# Antibody Fv designs against translation initiation factor 1A from the TACK group

Target: MAEEEEERQELRLPADNEVIGVVTRLLGYDRLEVKCADGYTRIARIPGKFKKKVWFREGDIVLVAPWDFQAHSKADVVWRYSRDEVKELERRGLLKFLEQSL

Starting Fv, numbered sequentially along each chain: VH: QVHLVQSGAEVKEPGSSVTVSCKASGGNFKKQYISWVRQAPGQGLEWMGGIHPLVGEATSAQRFQGRVTFTADESTTTVYMDLSSLRSDDTAVYYCARVGPLNEDPNVIGPWFWIDSWGQGTLVTVSS VL: EIVMTQSPATLSLSSGERATLSCRASRSVGDYVAWYQQKPGQAPRLLIYDGSNLATGFSARFAGSGSGTEFTLTISSLQSEDSAIYYCQQDDDDGTLTFGQGTKVEIK

Co-folded model of the target and the binder:
Amino acid sequence: MAEEEEERQELRLPADNEVIGVVTRLLGYDRLEVKCADGYTRIARIPGKFKKKVWFREGDIVLVAPWDFQAHSKADVVWRYSRDEVKELERRGLLKFLEQSL
Amino acid sequence: QVHLVQSGAEVKEPGSSVTVSCKASGGNFKKQYISWVRQAPGQGLEWMGGIHPLVGEATSAQRFQGRVTFTADESTTTVYMDLSSLRSDDTAVYYCARVGPLNEDPNVIGPWFWIDSWGQGTLVTVSS
Amino acid sequence: EIVMTQSPATLSLSSGERATLSCRASRSVGDYVAWYQQKPGQAPRLLIYDGSNLATGFSARFAGSGSGTEFTLTISSLQSEDSAIYYCQQDDDDGTLTFGQGTKVEIK
Repeated sequence: MAEEEEERQELRLPADNEVIGVVTRLLGYDRLEVKCADGYTRIARIPGKFKKKVWFREGDIVLVAPWDFQAHSKADVVWRYSRDEVKELERRGLLKFLEQSL
Repeated sequence: QVHLVQSGAEVKEPGSSVTVSCKASGGNFKKQYISWVRQAPGQGLEWMGGIHPLVGEATSAQRFQGRVTFTADESTTTVYMDLSSLRSDDTAVYYCARVGPLNEDPNVIGPWFWIDSWGQGTLVTVSS
Repeated sequence: EIVMTQSPATLSLSSGERATLSCRASRSVGDYVAWYQQKPGQAPRLLIYDGSNLATGFSARFAGSGSGTEFTLTISSLQSEDSAIYYCQQDDDDGTLTFGQGTKVEIK
């Protein structure tokens, strides 16, 4: 039954090598411009192995993993937060960087 | 509604290089990914790589790494494929191809990418 | 790298028959393939995208289906203009576009 799935933790939080950001531009094909909580703006790739059929738009809240080289300018997208997940991130104070990025 | 027009057929000697151009019209050139696919006579389709002009990043299939270079010129909305050290088994029709989302909403990027426009093809013959 | 395997290599049928073309991926990277039609001397044309969506300019006689690693293109009533080579395609995890080797459809 689906009861155990309903009790799973659904909120993906950043690991040590991950940072939350907001999509500020769609660059075409598989590239996004993402303004990140650590103050950097990165070009993020949407990996081909991203399994769910997910569309991205400006204003989406995403989780990115900076690359090992050019880590301040390049990243991979690892998660796109749903509307409910964004509300929970906001409640936990993890989206305060959006108020500073006018 | 991207249209791709390629340069004309070429006859080359082994060991030389070839440049095939692909002019794109329609859409926003900087945001498009232009890929290259070749087809040897009587054979299937073989992806070679491509370029994203705005990001300036090029990808080459492992089979062609070291021999193929992709470049873009935004002012002429043209991409170029340069293939060096030509061999007789490089004889093929070379296609440029736009890889992109097929939805009509310009404010969305999807995760699945298909070739929705093909150039007319450029025959490159490498004589023995 | 994904390997896309198409079968049969050649499908010879009479006009009006139902054609079924198979495409198998060596591993699952998504639930959709694209299909392309290529006639002699022409560039390929996108036929099916996002698994089952028909591209502009093609008859509803063409249908795509499948998921995981098994995909099918069906032509419900084969017409003479459908004689062509059909390719399936997926993109790999690293952005590589991978094509099957093609199925040639012929009218007897």

All structures and effects described here were computed from predicted binding interfaces, and none was measured.

## The heavy chain at Y29 and R31, and the light chain at the lysine loop

H:E57→G + L:D50→E had an unfavorable predicted effect on binding (H: and L: mark the Fv's heavy and light chains, and unprefixed residues are the target's). In the parent, the best design so far, H:E57 formed salt bridges with R31 and K74, and L:D50 with K53. The variant could not be placed reliably. Losing the heavy-chain carboxylate was a plausible cause, though the mutations were not separated.

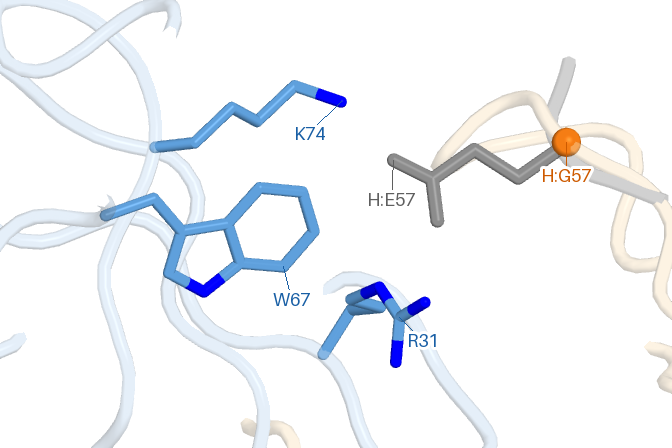
H:E57→G laid onto the parent's pose near R31, W67 and K74, with the old side chain gray, the new one orange and target residues blue. Only one of the repeated predictions is pictured each time, with dashes for its possible hydrogen bonds; the discussion ignores those that don't recur across predictions.

Under H:Y33→P + H:V99→P, predicted affinity moved downward. Both original residues packed against Y29, and the variant had no dependable pose. Prolines may have stripped away that packing or distorted the backbone supporting it.

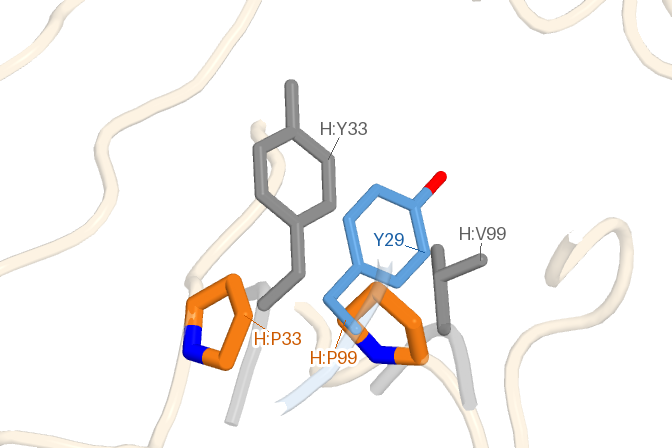
H:Y33→P and H:V99→P beside Y29.

After H:E57→F + H:F113→G, the binder showed a predicted loss in affinity relative to the parent, with its placement uncertain. Phenylalanine could not replace the salt bridges of H:E57, and glycine removed the ring that had rested on Y29 and D30. Either could have accounted for the loss.

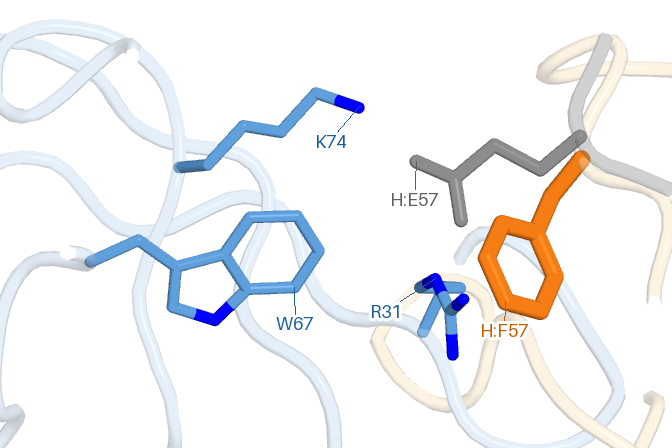
H:E57→F overlaid on the parent's pose, with R31, W67 and K74.

L:D91→E was predicted to be about neutral for binding, and the parent was kept. The aspartate in CDR-L3 had no consistent target contact. The longer glutamate made a salt bridge with K51 and a backbone hydrogen bond to K52, but also approached the like-charged D30. Elsewhere, H:W112 gained a backbone hydrogen bond with K51, while H:K31 lost its bond to the L26 backbone. Gains and costs apparently cancelled.

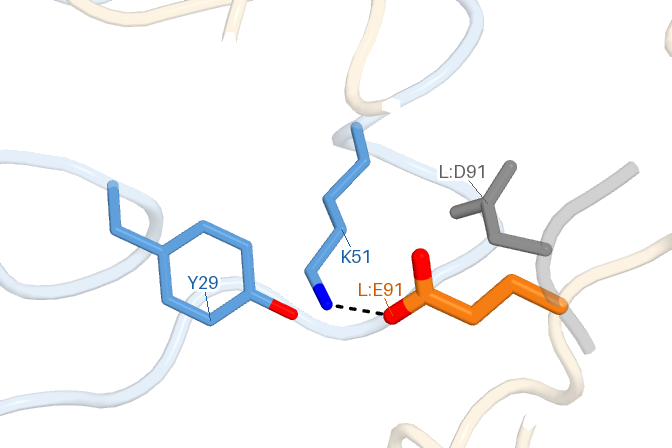
L:D91→E with Y29 and K51.

With H:V55→G + H:V108→I + L:D93→E, modelled affinity fell. The original residues lay against R31, W55 and K49, respectively. Glycine's lack of a side chain may have mattered, but no trustworthy pose emerged to distinguish it from the milder substitutions.

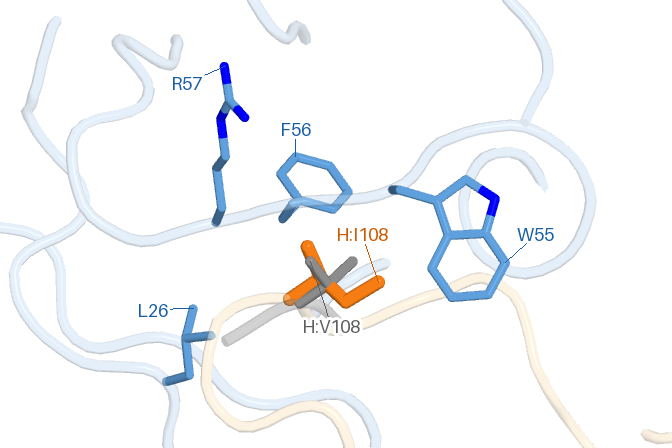
H:V108→I among L26, W55, F56 and R57.

H:K31→R + H:Y33→E left the binder with lower expected affinity than the parent and no settled position. H:K31 had hydrogen-bonded to the L26 backbone and packed on L27 and G28. Arginine preserved its charge, whereas glutamate replaced the aromatic partner of Y29 with an acid, perhaps a poor fit so near D30.

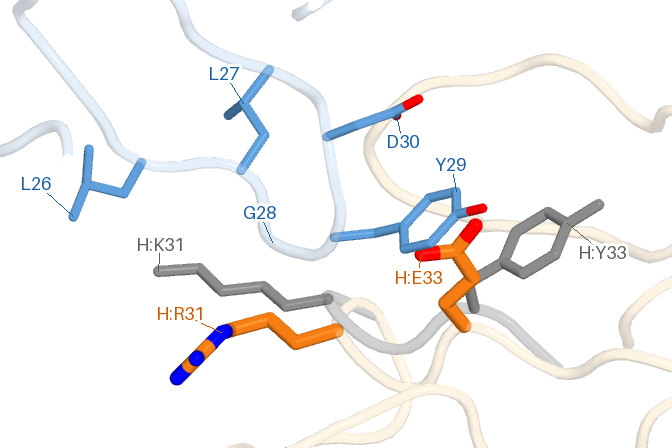
H:K31→R and H:Y33→E laid onto the parent's pose along the target's L26 to D30.

H:P106→L + H:F113→Y + L:D93→Y was unfavorable for predicted binding. H:P106 had only grazed L26, though its rigid ring may have shaped CDR-H3. The other mutations added a hydroxyl near Y29 and D30 and removed an acid beside K49. Without a reliable pose, the cause remained open.

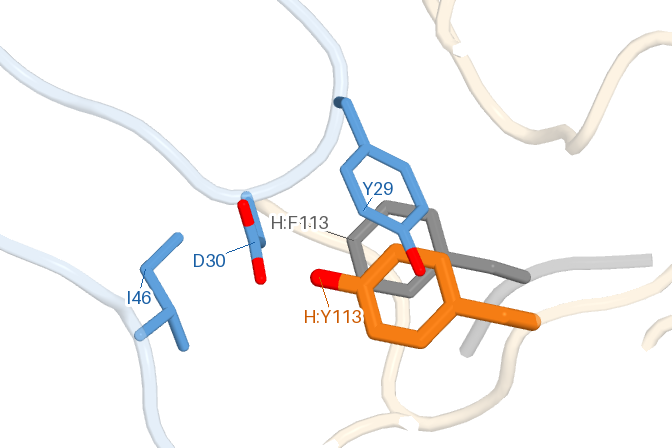
H:F113→Y superimposed on the parent's pose, with Y29, D30 and I46.

Under H:Y33→K + H:E57→R + L:D93→E, computed affinity dropped, and the binding geometry was unresolved. The design gave up an aromatic contact with Y29 and lengthened the acid beside K49. It also put a positive charge where H:E57 had paired with R31 and K74, which would be expected to repel them.

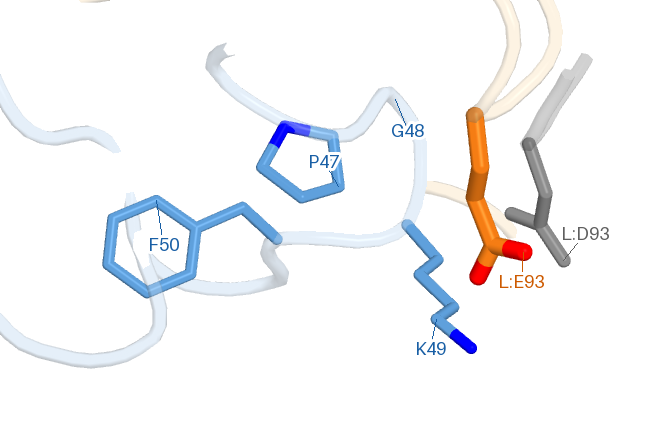
L:D93→E laid onto the parent's pose beside P47, G48, K49 and F50.

## CDR-H3 at W55 and CDR-H2 at R31

After H:G110→Y, predicted affinity was roughly level with the parent's, and the mutation was not retained. Glycine had only brushed V54 and W55, while tyrosine packed against W55. H:H52 gained contact with R31 and H:I109 with I46, but L:Y32 lost its packing on K53. The site evidently had room for a large side chain.

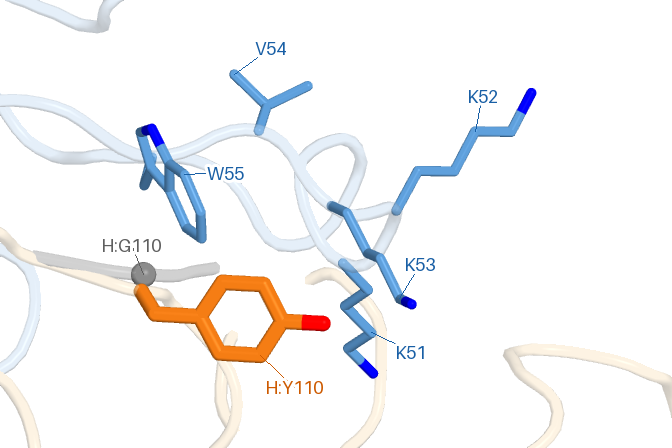
H:G110→Y beside the target's K51 to W55.

H:V55→Y + H:W112→R had a negative predicted effect on binding and yielded no credible pose. Tyrosine may have crowded the spot where valine met R31. Arginine replaced a tryptophan that had packed on K53, and may have been repelled by that lysine-rich loop.

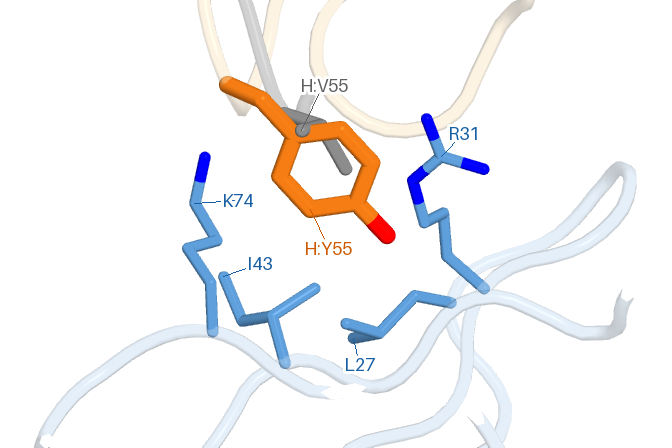
H:V55→Y with L27, R31, I43 and K74.

Under H:E57→D, modelled affinity hardly moved, and the parent stayed. The shorter acid kept the salt bridges with R31 and K74, although L:Y32 lost contact with K53. Together with the earlier substitutions at H:57, this suggested that charge mattered more than length.

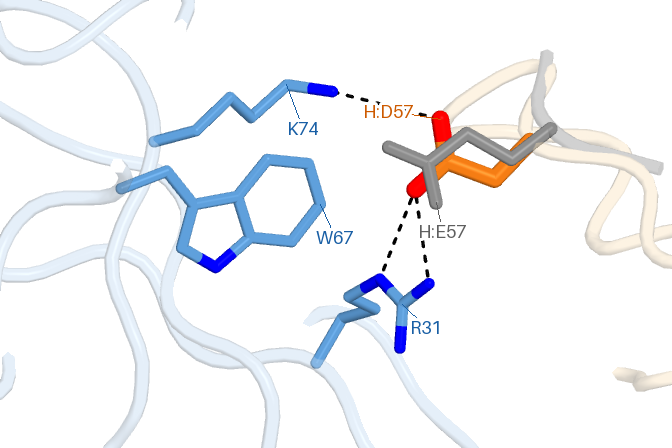
H:E57→D with R31, W67 and K74.

After H:Y33→F + H:V55→T + H:G110→R, the binder was predicted to have less affinity than the parent. The mutations removed a hydroxyl from the ring against Y29, added one beside R31, and placed a long basic side chain near V54 and W55. The pose was too uncertain to show which was costly.

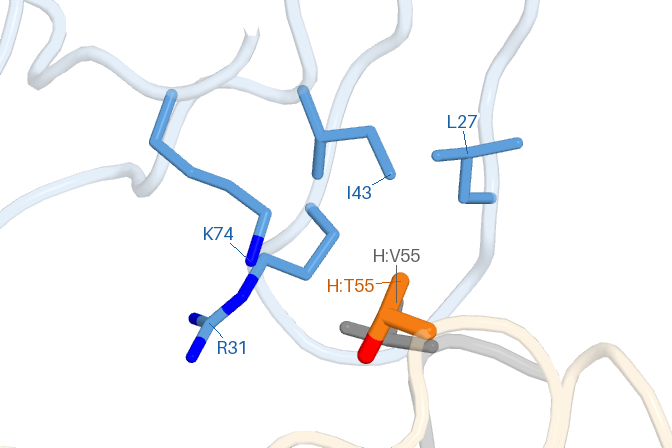
H:V55→T among L27, R31, I43 and K74.

## The light-chain loops and CDR-H3 from D30 to W55

L:D93→N + L:G95→L was computed to be unfavorable for binding, with no well-defined pose. Asparagine removed the negative charge beside K49. Leucine put a branched, nonpolar group where glycine had scarcely reached Y29, possibly a poor match for the neighboring D30.

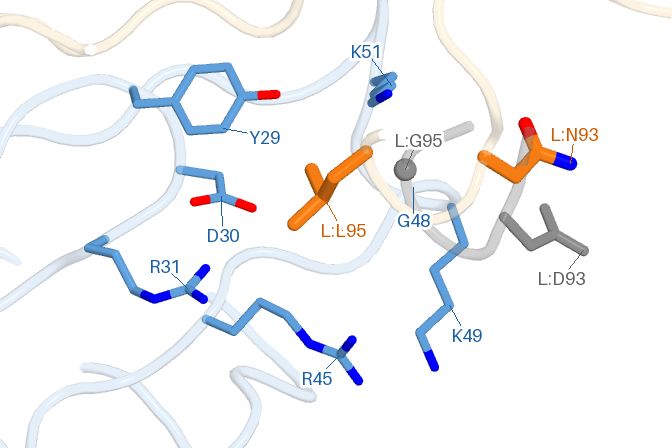
L:D93→N and L:G95→L with nearby target residues, including Y29, D30 and K49.

With H:G110→Y + L:Y32→F + L:G95→H, predicted affinity rose, and this design became the parent. H:Y110 again packed on W55, while L:F32 lacked the K53 contact that tyrosine had made. L:H95, replacing the glycine at the edge of Y29, packed against D30 and hydrogen-bonded to both D30 and the I46 backbone. H:I109 also gained packing on I46, H:P111 on F50, and L:D91 a backbone hydrogen bond to K51. Because H:G110→Y alone had been neutral, the histidine's polar contacts were an attractive explanation, though its contribution was not isolated.

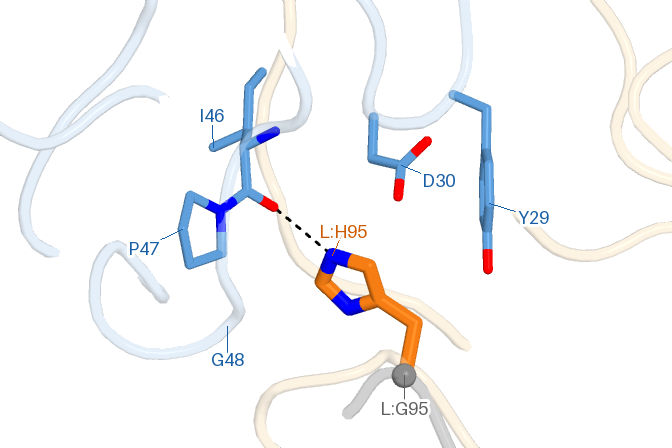
L:G95→H with Y29, D30, I46, P47 and G48.

H:W114→V brought a predicted gain in affinity over the parent and was carried forward. Neither residue made a lasting target contact, and the only addition was H:Y110 packing on K52. The smaller side chain may have let CDR-H3 settle differently, but the contacts did not establish this.

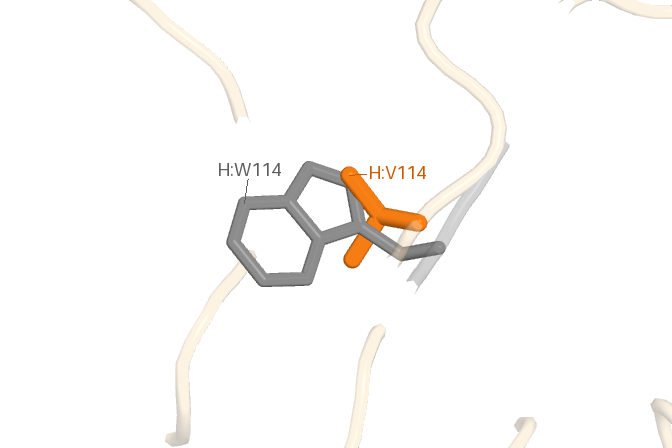
H:W114→V, with no target residue close enough to be drawn.

L:F32→W + L:D91→T + L:D93→H was unfavorable for modelled binding and was dropped. Tryptophan preserved the K52 packing that L:F32 had acquired in this parent. Threonine, however, only skimmed K51, where L:D91 had provided packing, a salt bridge and a backbone hydrogen bond. L:H93 likewise lost the backbone hydrogen bond between L:D93 and G48. New packing of L:H95 on R45 apparently did not make up for removing acids from beside this basic loop.

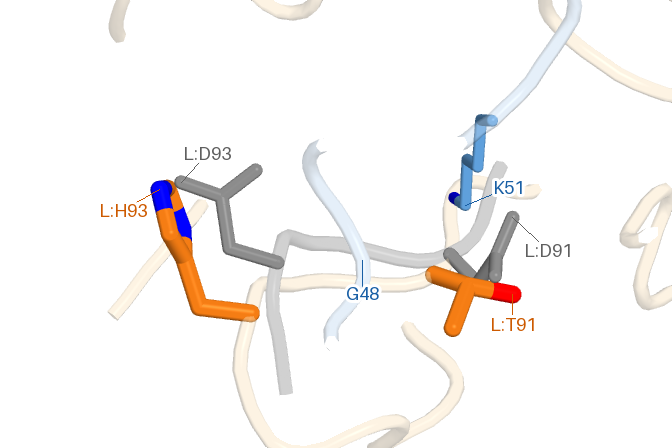
L:D93→H and L:D91→T with G48 and K51.

Under H:F113→Y + L:D91→E, expected affinity declined, so the parent stood. Tyrosine kept the packing on Y29 and D30 and added a hydrogen bond to the Y29 backbone, and H:P111 gained a backbone bond with K52. Glutamate retained the backbone bond to K51 but lost the salt bridge and packing there. That loss may explain why a mutation that was neutral in the starting Fv accompanied a decline here, although the tyrosine could also have contributed.

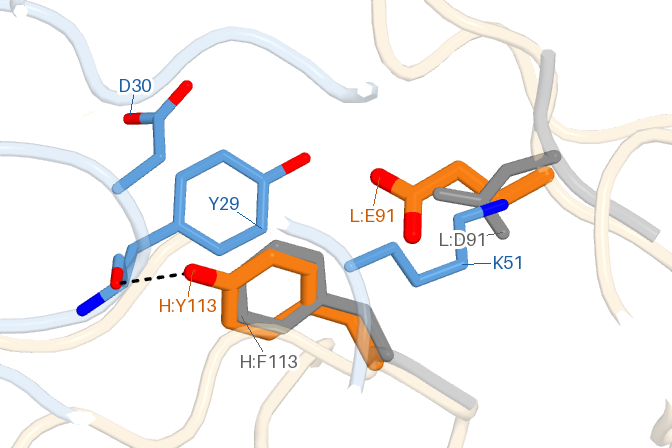
H:F113→Y and L:D91→E with Y29, D30 and K51.

After H:Y110→R + L:H95→R, the binder showed a large predicted gain in affinity over the parent, and both mutations were kept. L:R95 replaced histidine's hydrogen bond and packing at D30 with a salt bridge, while preserving the bond to the I46 backbone. H:R110 still lay against W55 but gave up tyrosine's contacts with K52. H:W112 gained packing on W55, whereas H:I109 lost G28 and L:D91 lost its backbone bond to K51.

Charge pairing with D30 was a likely contributor, and arginine can also lie favorably against a tryptophan ring. Neither mutation was tested alone, however, and H:R110 had earlier appeared in an unfavorable combination.

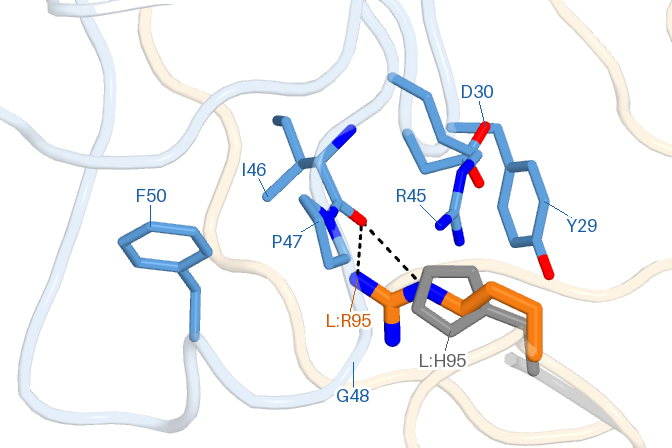
L:H95→R with surrounding target residues, including D30, R45 and I46.

## The overall interface

That last design was the best overall, with a confidently modelled interface and far better predicted binding than the start. It differed from the starting Fv by H:G110→R + H:W114→V + L:Y32→F + L:G95→R.

Final Fv: VH: QVHLVQSGAEVKEPGSSVTVSCKASGGNFKKQYISWVRQAPGQGLEWMGGIHPLVGEATSAQRFQGRVTFTADESTTTVYMDLSSLRSDDTAVYYCARVGPLNEDPNVIRPWFVIDSWGQGTLVTVSS VL: EIVMTQSPATLSLSSGERATLSCRASRSVGDFVAWYQQKPGQAPRLLIYDGSNLATGFSARFAGSGSGTEFTLTISSLQSEDSAIYYCQQDDDDRTLTFGQGTKVEIK

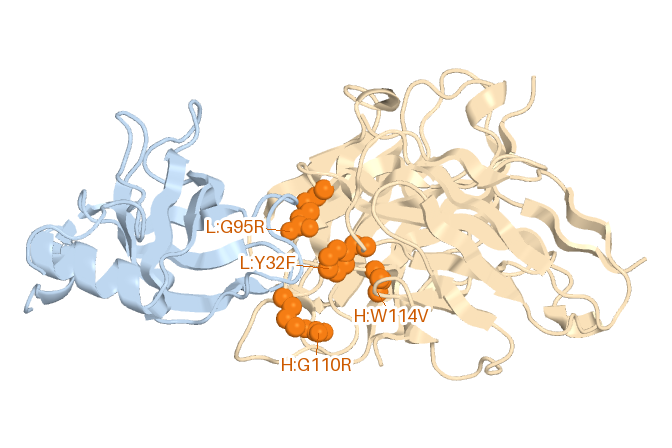
The final complex, with the target pale blue, the binder pale orange and side chains that differ from the start as orange spheres.

The predictions favored keeping the heavy chain's hold on the target's L26 to R31 stretch. H:Y33, H:V99 and H:F113 gave Y29 aromatic and nonpolar packing, H:K31 and H:H52 hydrogen-bonded to the adjacent backbone, and H:L54 and H:V55 covered L27. R31 and K74 called for an acid at H:57, either glutamate or aspartate.

D30 and the I46 backbone were best served by a long, positively charged hydrogen-bond donor at L:95. W55 took packing from H:V108, H:R110 and H:W112, while H:I109 met L26 and I46 and paired with the F56 backbone. Along the G48 to K52 loop, the models favored retaining L:D91 and L:D93, with L:F32 against the lysines. Behind the interface, they preferred valine to tryptophan at H:114.

They disfavored designs that removed or reversed the H:57 charge, put leucine at L:95, or replaced H:Y33, H:V55, H:F113 or L:D93, even conservatively. All of those changes came in combinations, so they mark risks and leave the cost of each mutation undetermined.